A tryptophan on a strand of the Ig-like V-type domain of rat FAM187A is the landmark of the site considered here, sharing it with an aspartate, a leucine and neighbouring loops. The binder is a 124-residue nanobody, numbered sequentially rather than by an antibody convention. Every structure and binding effect below is computed, and none is measured.

Target sequence: PWVPQVPIQFHQQRLGHGLIISCPGARPEHAVAWDKDSQPLYRTQYLKGVNRSMRVFIDHGNHLHIRFTQLSDRGIYYCWRQGLKIAGFRLGVTS

Starting nanobody: QVQLVETGGGLVQPGGSLRLSCTASGFTFSSYAMNWVRQAPGKGLEWLSGINGDDGSTSYADSVKGRFTISRDNAKNTLYLQMNSLQPDDTAVYFCARNFKNVGILGFPGMAYWGQGTQVTVSS

A model of the two together, with the target as the first chain:
Amino acid sequence: PWVPQVPIQFHQQRLGHGLIISCPGARPEHAVAWDKDSQPLYRTQYLKGVNRSMRVFIDHGNHLHIRFTQLSDRGIYYCWRQGLKIAGFRLGVTS
Amino acid sequence: QVQLVETGGGLVQPGGSLRLSCTASGFTFSSYAMNWVRQAPGKGLEWLSGINGDDGSTSYADSVKGRFTISRDNAKNTLYLQMNSLQPDDTAVYFCARNFKNVGILGFPGMAYWGQGTQVTVSS
Repeated sequence: PWVPQVPIQFHQQRLGHGLIISCPGARPEHAVAWDKDSQPLYRTQYLKGVNRSMRVFIDHGNHLHIRFTQLSDRGIYYCWRQGLKIAGFRLGVTS
Repeated sequence: QVQLVETGGGLVQPGGSLRLSCTASGFTFSSYAMNWVRQAPGKGLEWLSGINGDDGSTSYADSVKGRFTISRDNAKNTLYLQMNSLQPDDTAVYFCARNFKNVGILGFPGMAYWGQGTQVTVSS
């Protein structure tokens, strides 16, 4: 069977620094999901009044956040919009 | 050996209608959510509509709601897209796609197997 190819963008980030990755063409109302190395990333929201924050999360605009990068964050992330694999992001982390 | 084969594309005048078919083989058709997706010249993929296997429920993208109707005939292993009021902006290659096992329409991860597509051209 034929399968559409998706582009993979390369990103590099210094250890401990944050980054935000957008899924191309996504709007807040779209059904957007993210995975890393073929494992789903779970959507987590900060609650008002809660001091604990997630280091890796998906915000209300469907953006992937990594607040303080670690070496274990290296890998390939894909975003899916409305059931379609849209784009890949290969993240490198430097010390 | 999952196979999906789209037919029914062609040239149509603005305002016209077409009915696309997608014949499936190599899996239990009735058990899977199915989708139509298109790709216009120079553009990315656009999901249009999906239909669940279990209850037959449907969903549509806003761009085609009211003009396109998805349906399936499980006895014939065939997915359909009825397209009405076609306009030049509907010109695209149209693909049918099957979701991963146990994944409903617009669920994660989404579409796993694709047909080769059929060309629809809307032009005077």

The nanobody initially engages through both framework and CDR3. Its Val37, Leu45, Trp47 and Trp114 gather around target Leu84, while CDR3 reaches across target Trp80. Each round modifies the best design so far, the incumbent, and is judged against it.

Round 1 combines F100S and F108M. Binder Phe100 grazes target Trp80, while Phe108 rests against target Ala33, Asp35, Pro40 and Trp80. The pair is predicted to weaken binding greatly and is discarded. No reliable pose emerges; losing the well-packed ring at 108 is a plausible cause, though the replacements cannot be separated.

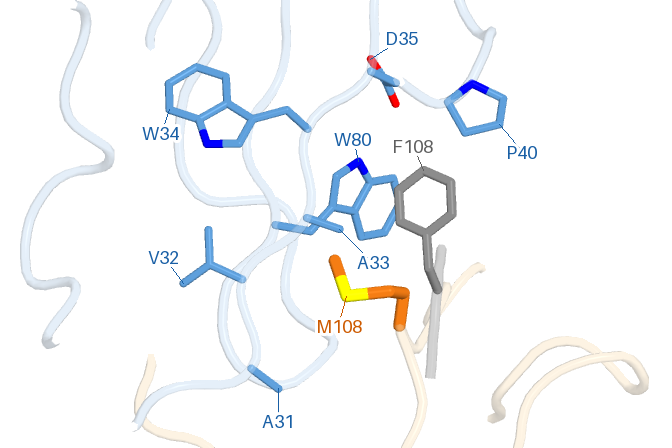
F108M overlaid on the incumbent's pose near target Asp35 and Trp80, with the old side chain gray, the new orange and target residues blue. Only one of the repeated predictions is pictured each time, with dashes for its possible hydrogen bonds; only those that persist from model to model count as bonds in the text.

Round 2 introduces P109R and G110N. Binder Pro109 lies against target Trp80, and Gly110 brushes target Trp80 and Gly83. The computed consequence for complex formation is a large loss, so the incumbent stays. The new contacts are uncertain, but proline and glycine have unusual backbone preferences that may shape this loop.

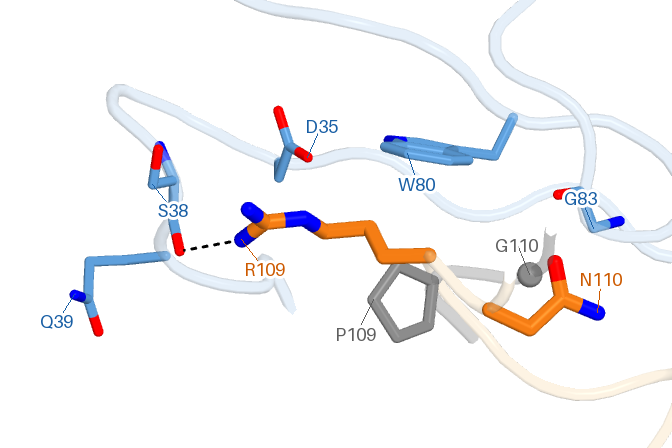
P109R and G110N beside target Asp35, Trp80 and Gly83.

Round 3 pairs P109I, at the proline touching target Trp80, with M111V. Binder Met111 contacts target Gly83 and Leu84 and shares a backbone hydrogen bond with that glycine. Given both replacements, the nanobody is expected to bind far worse, and neither is kept. Its placement becomes unclear, perhaps because two β-branched residues alter the loop's path.

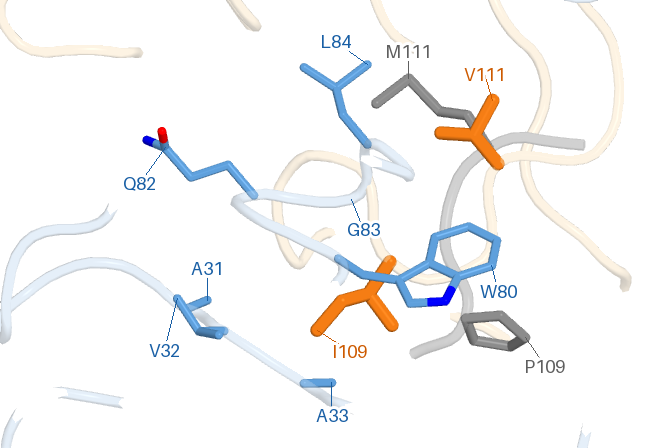
P109I and M111V overlaid near target Trp80, Gly83 and Leu84.

Round 4 applies G110Q and M111Y to adjacent binder residues that both meet target Gly83. Together they sharply weaken modelled binding and are set aside. There is no dependable structure to inspect, though the added bulk could crowd the close approach of the two backbones.

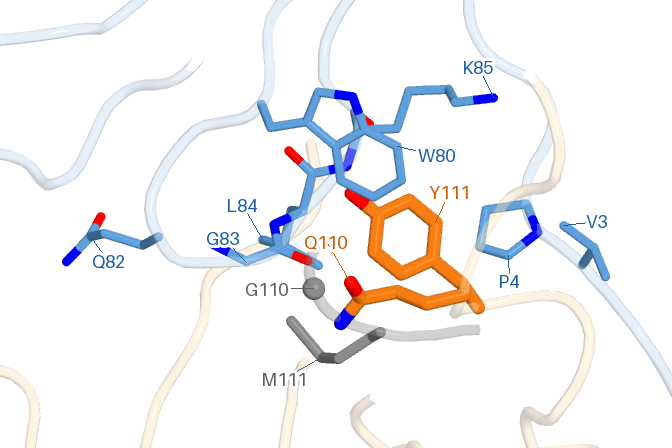
G110Q and M111Y overlaid near target Trp80, Gly83 and Leu84.

Round 5 tests F108T and Y113V, replacing the binder rings that lie on the target's Trp80 patch and Pro1, respectively. The predicted result is a heavy loss, leaving the incumbent in place. The variant finds no convincing orientation; the shorter side chains probably cannot cover the same surface.

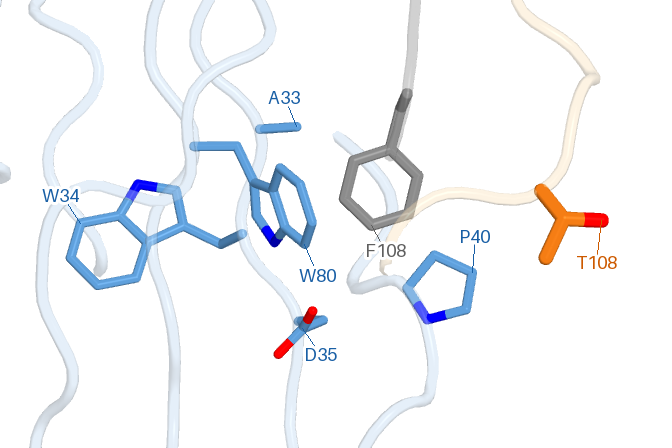
F108T overlaid near target Ala33, Asp35, Pro40 and Trp80.

Round 6 makes F100Y, at the fringe of target Trp80, and M111S, against target Gly83 and Leu84. With these, the binder is expected to hold the target much less well, and both are dropped. New contacts cannot be assigned. Serine gives up nonpolar surface, which may matter, but the tyrosine could also contribute.

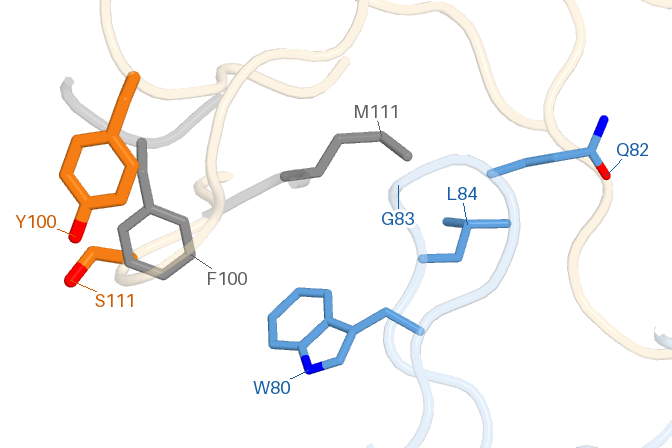
F100Y and M111S overlaid near target Trp80, Gly83 and Leu84.

Round 7 joins N52L in CDR2 to I105V in CDR3, where neither original residue touches the target consistently. These replacements greatly weaken predicted binding and are rejected. The pose is unresolved, and the contacts do not explain the result.

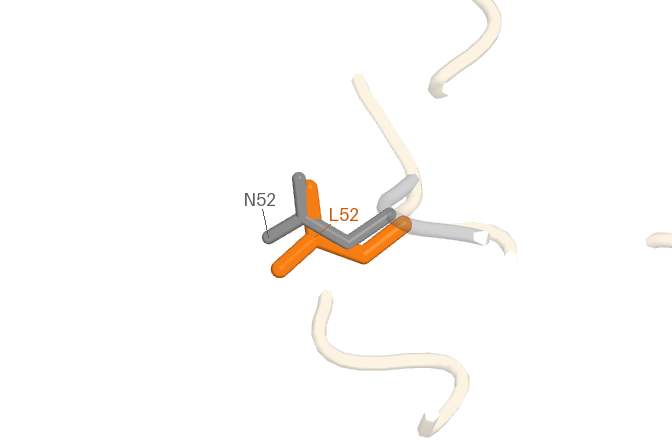
N52L overlaid on the incumbent's pose, with no target residue near enough to draw.

Round 8 examines M111N alone, at the methionine lying on target Gly83 and Leu84. Its computed effect is a large loss, and methionine remains. No trustworthy complex results. Because asparagine retains the backbone groups needed for the hydrogen bond, the likelier difficulty is a polar side chain where a nonpolar one supports packing or loop shape.

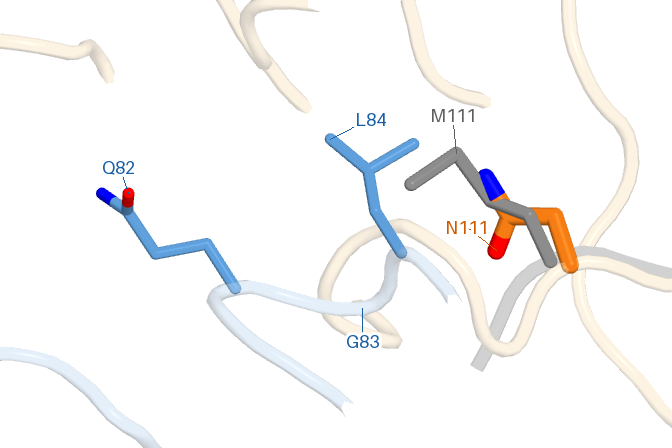
M111N overlaid near target Gln82, Gly83 and Leu84.

Round 9 introduces L106R, where the binder's leucine leans on target Gln82. If given this arginine, the nanobody is predicted to bind far worse, so leucine stays. The arginine's partners cannot be identified. Although glutamine has a polar tip, its methylene groups may suit a compact hydrophobic neighbour better than a long, charged one.

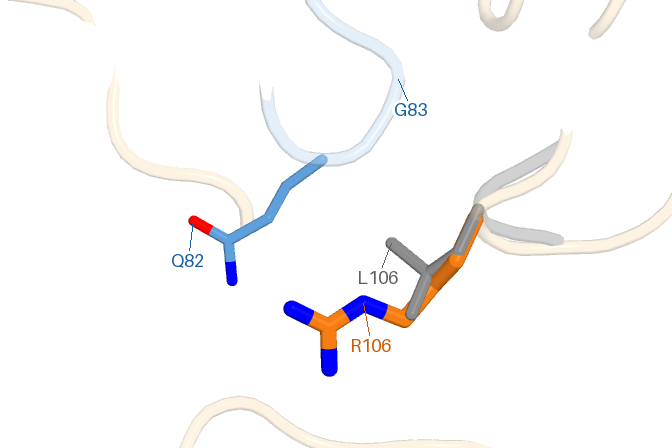
L106R overlaid near target Gln82 and Gly83.

Round 10 combines G107L and P109L. Binder Gly107 just reaches target Gly83, and Pro109 sits on target Trp80. The two leucines severely weaken computed binding and are not retained. The model settles on no clear arrangement, and any gain in hydrophobic surface may be outweighed by disturbed loop geometry.

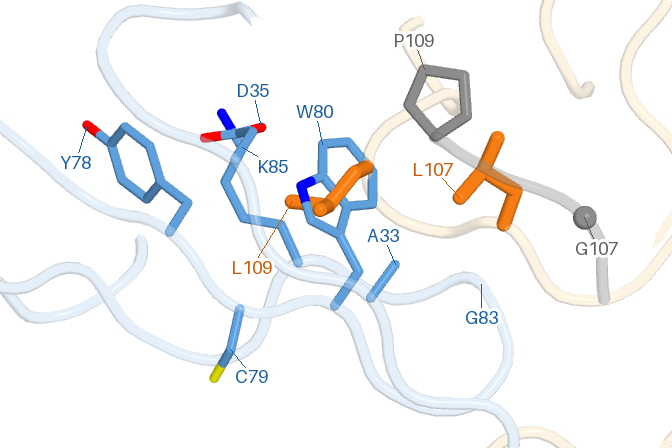
G107L and P109L overlaid near target Trp80 and Gly83.

Round 11 tries F108P and Y113I, removing the binder's aromatic contacts with the target's Trp80 patch and Pro1. The modelled consequence is a steep loss, and the starting design persists. The complex is poorly defined; proline lacks phenylalanine's reach and may also constrain the backbone unfavourably.

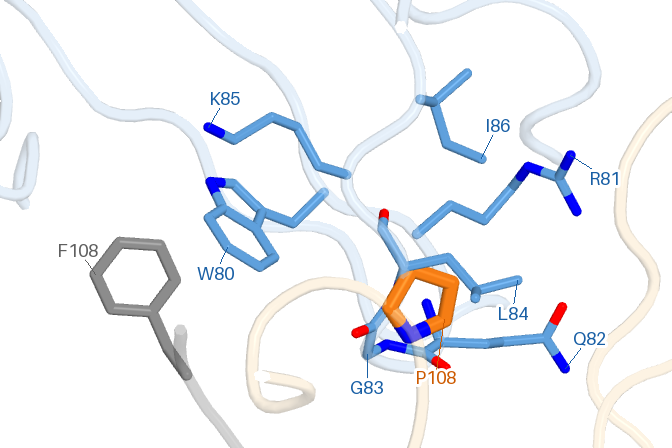
F108P overlaid near target Trp80, Gln82, Gly83 and Leu84.

Round 12 couples G104D, at a binder glycine with no lasting target contact, to M111I, beside target Gly83 and Leu84. So modified, the nanobody is expected to bind much worse, and the pair is abandoned. Without a credible pose, either could be responsible: aspartate adds charge and reduces flexibility, while isoleucine branches close to the backbone.

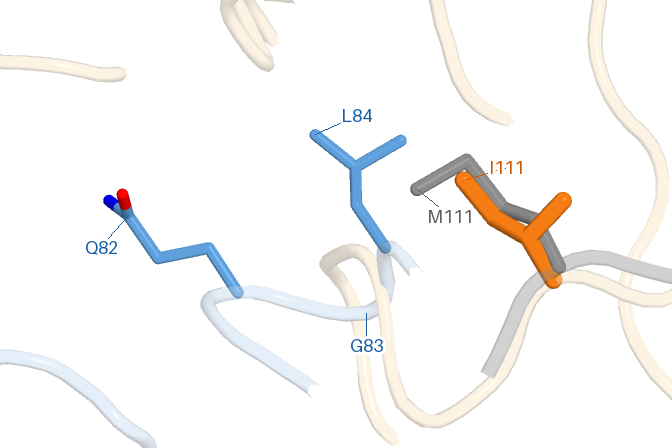
M111I overlaid near target Gln82, Gly83 and Leu84.

Round 13 makes the single replacement F108Y, at the ring contacting target Ala33, Asp35, Pro40 and Trp80. It is predicted to strengthen binding greatly, and the variant becomes the incumbent. Tyr108 preserves those contacts and adds a hydrogen bond to target Asp35. Since tyrosine differs only by a hydroxyl, the gain probably comes from offering the carboxylate a donor while keeping the aromatic packing.

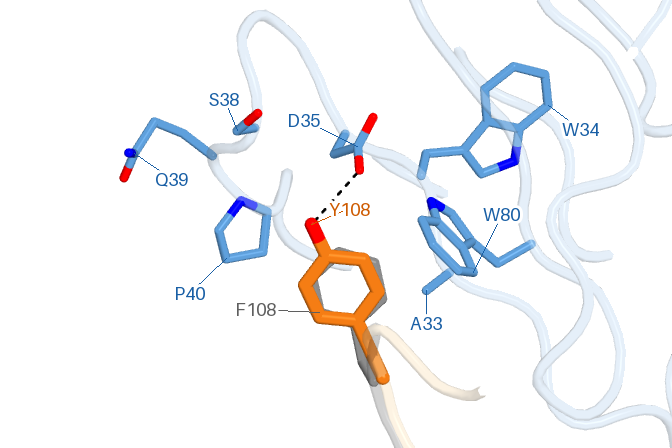
F108Y among target Ala33, Asp35, Pro40 and Trp80.

Round 14 adds F100A and M111I to the Tyr108 design. The outgoing phenylalanine skims target Trp80, and the methionine meets target Gly83 and Leu84. The computed consequence is a gain, and both are carried forward. Ala100 makes no steady target contact. Ile111 keeps the packing and backbone hydrogen bond with target Gly83 but no longer rests on Leu84, while binder Leu45 gains a backbone hydrogen bond to target Arg81.

The nanobody may therefore seat a little differently, although neither replacement can be credited alone. The contrast with round 12 suggests that isoleucine is acceptable in a suitable context, here one with Ala100 and Tyr108 and without Asp104.

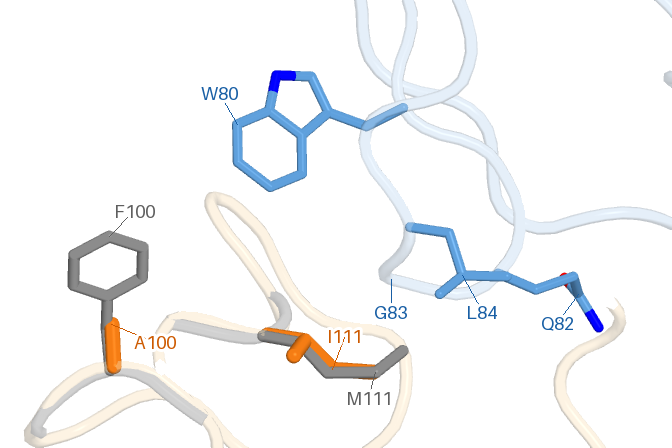
F100A and M111I beside target Trp80, Gly83 and Leu84.

Round 15 applies L106D and Y108F, altering the binder leucine on target Gln82 and the tyrosine hydrogen-bonded to target Asp35. Given this pair, the nanobody is predicted to bind far worse, and the incumbent stands. Its position is uncertain. Phenylalanine cannot supply the side-chain hydrogen bond, and charge at 106 may be unwelcome, as round 9 also suggests.

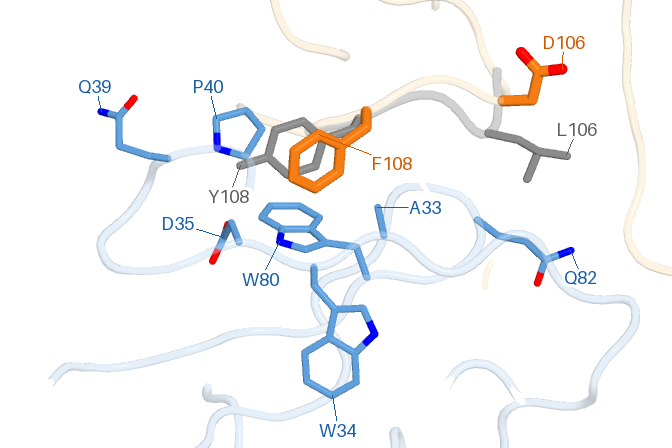
L106D and Y108F beside target Asp35, Trp80 and Gln82.

Round 16 tests Y108N and G110D. Binder Tyr108 covers the patch around target Asp35, and Gly110 lightly meets target Trp80 and Gly83. These replacements greatly weaken modelled binding and are discarded. No firm contacts can be read, but asparagine is probably too short to stand in for tyrosine, and aspartate may strain the loop.

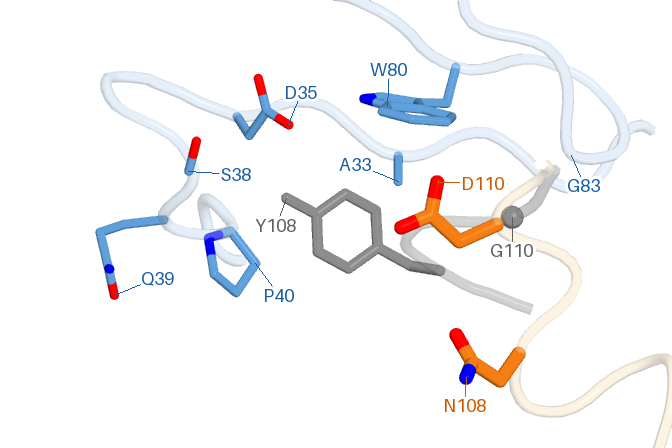
Y108N and G110D overlaid near target Asp35, Trp80 and Gly83.

The best design overall is that of round 14, carrying F100A, F108Y and M111I. It is predicted to bind far better than the starting nanobody, with moderate confidence in the modelled interface.

Final nanobody: QVQLVETGGGLVQPGGSLRLSCTASGFTFSSYAMNWVRQAPGKGLEWLSGINGDDGSTSYADSVKGRFTISRDNAKNTLYLQMNSLQPDDTAVYFCARNAKNVGILGYPGIAYWGQGTQVTVSS

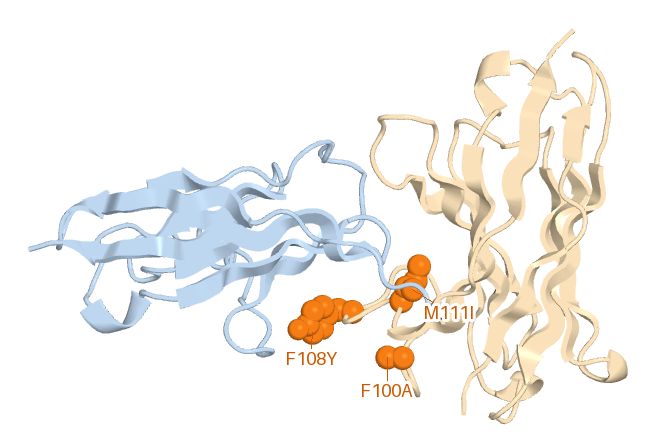
The final complex, with the target pale blue, the binder pale orange and the side chains from F100A, F108Y and M111I as orange spheres.

The predictions favour a binder that combines a hydrophobic framework face with a closely fitted CDR3. Framework Val37, Leu45, Trp47, Phe95 and Trp114 collectively cover target Trp2, Pro4 and Leu84, although no round tests alternatives there. The clearest preference is tyrosine at binder position 108, offering a ring to target Ala33, Pro40 and Trp80 and a hydrogen bond to Asp35. Around it, the favoured binder has leucine at 106 against target Gln82, proline at 109 against target Trp80, and a nonpolar residue at 111 whose backbone pairs with target Gly83. Position 100 needs no ring in the final context.

The predictions disfavour charge at binder position 106 and a small polar side chain at 111. They also argue against non-aromatic residues at 108 and against replacing Pro109 or the CDR3 glycines, though that evidence comes entirely from paired replacements.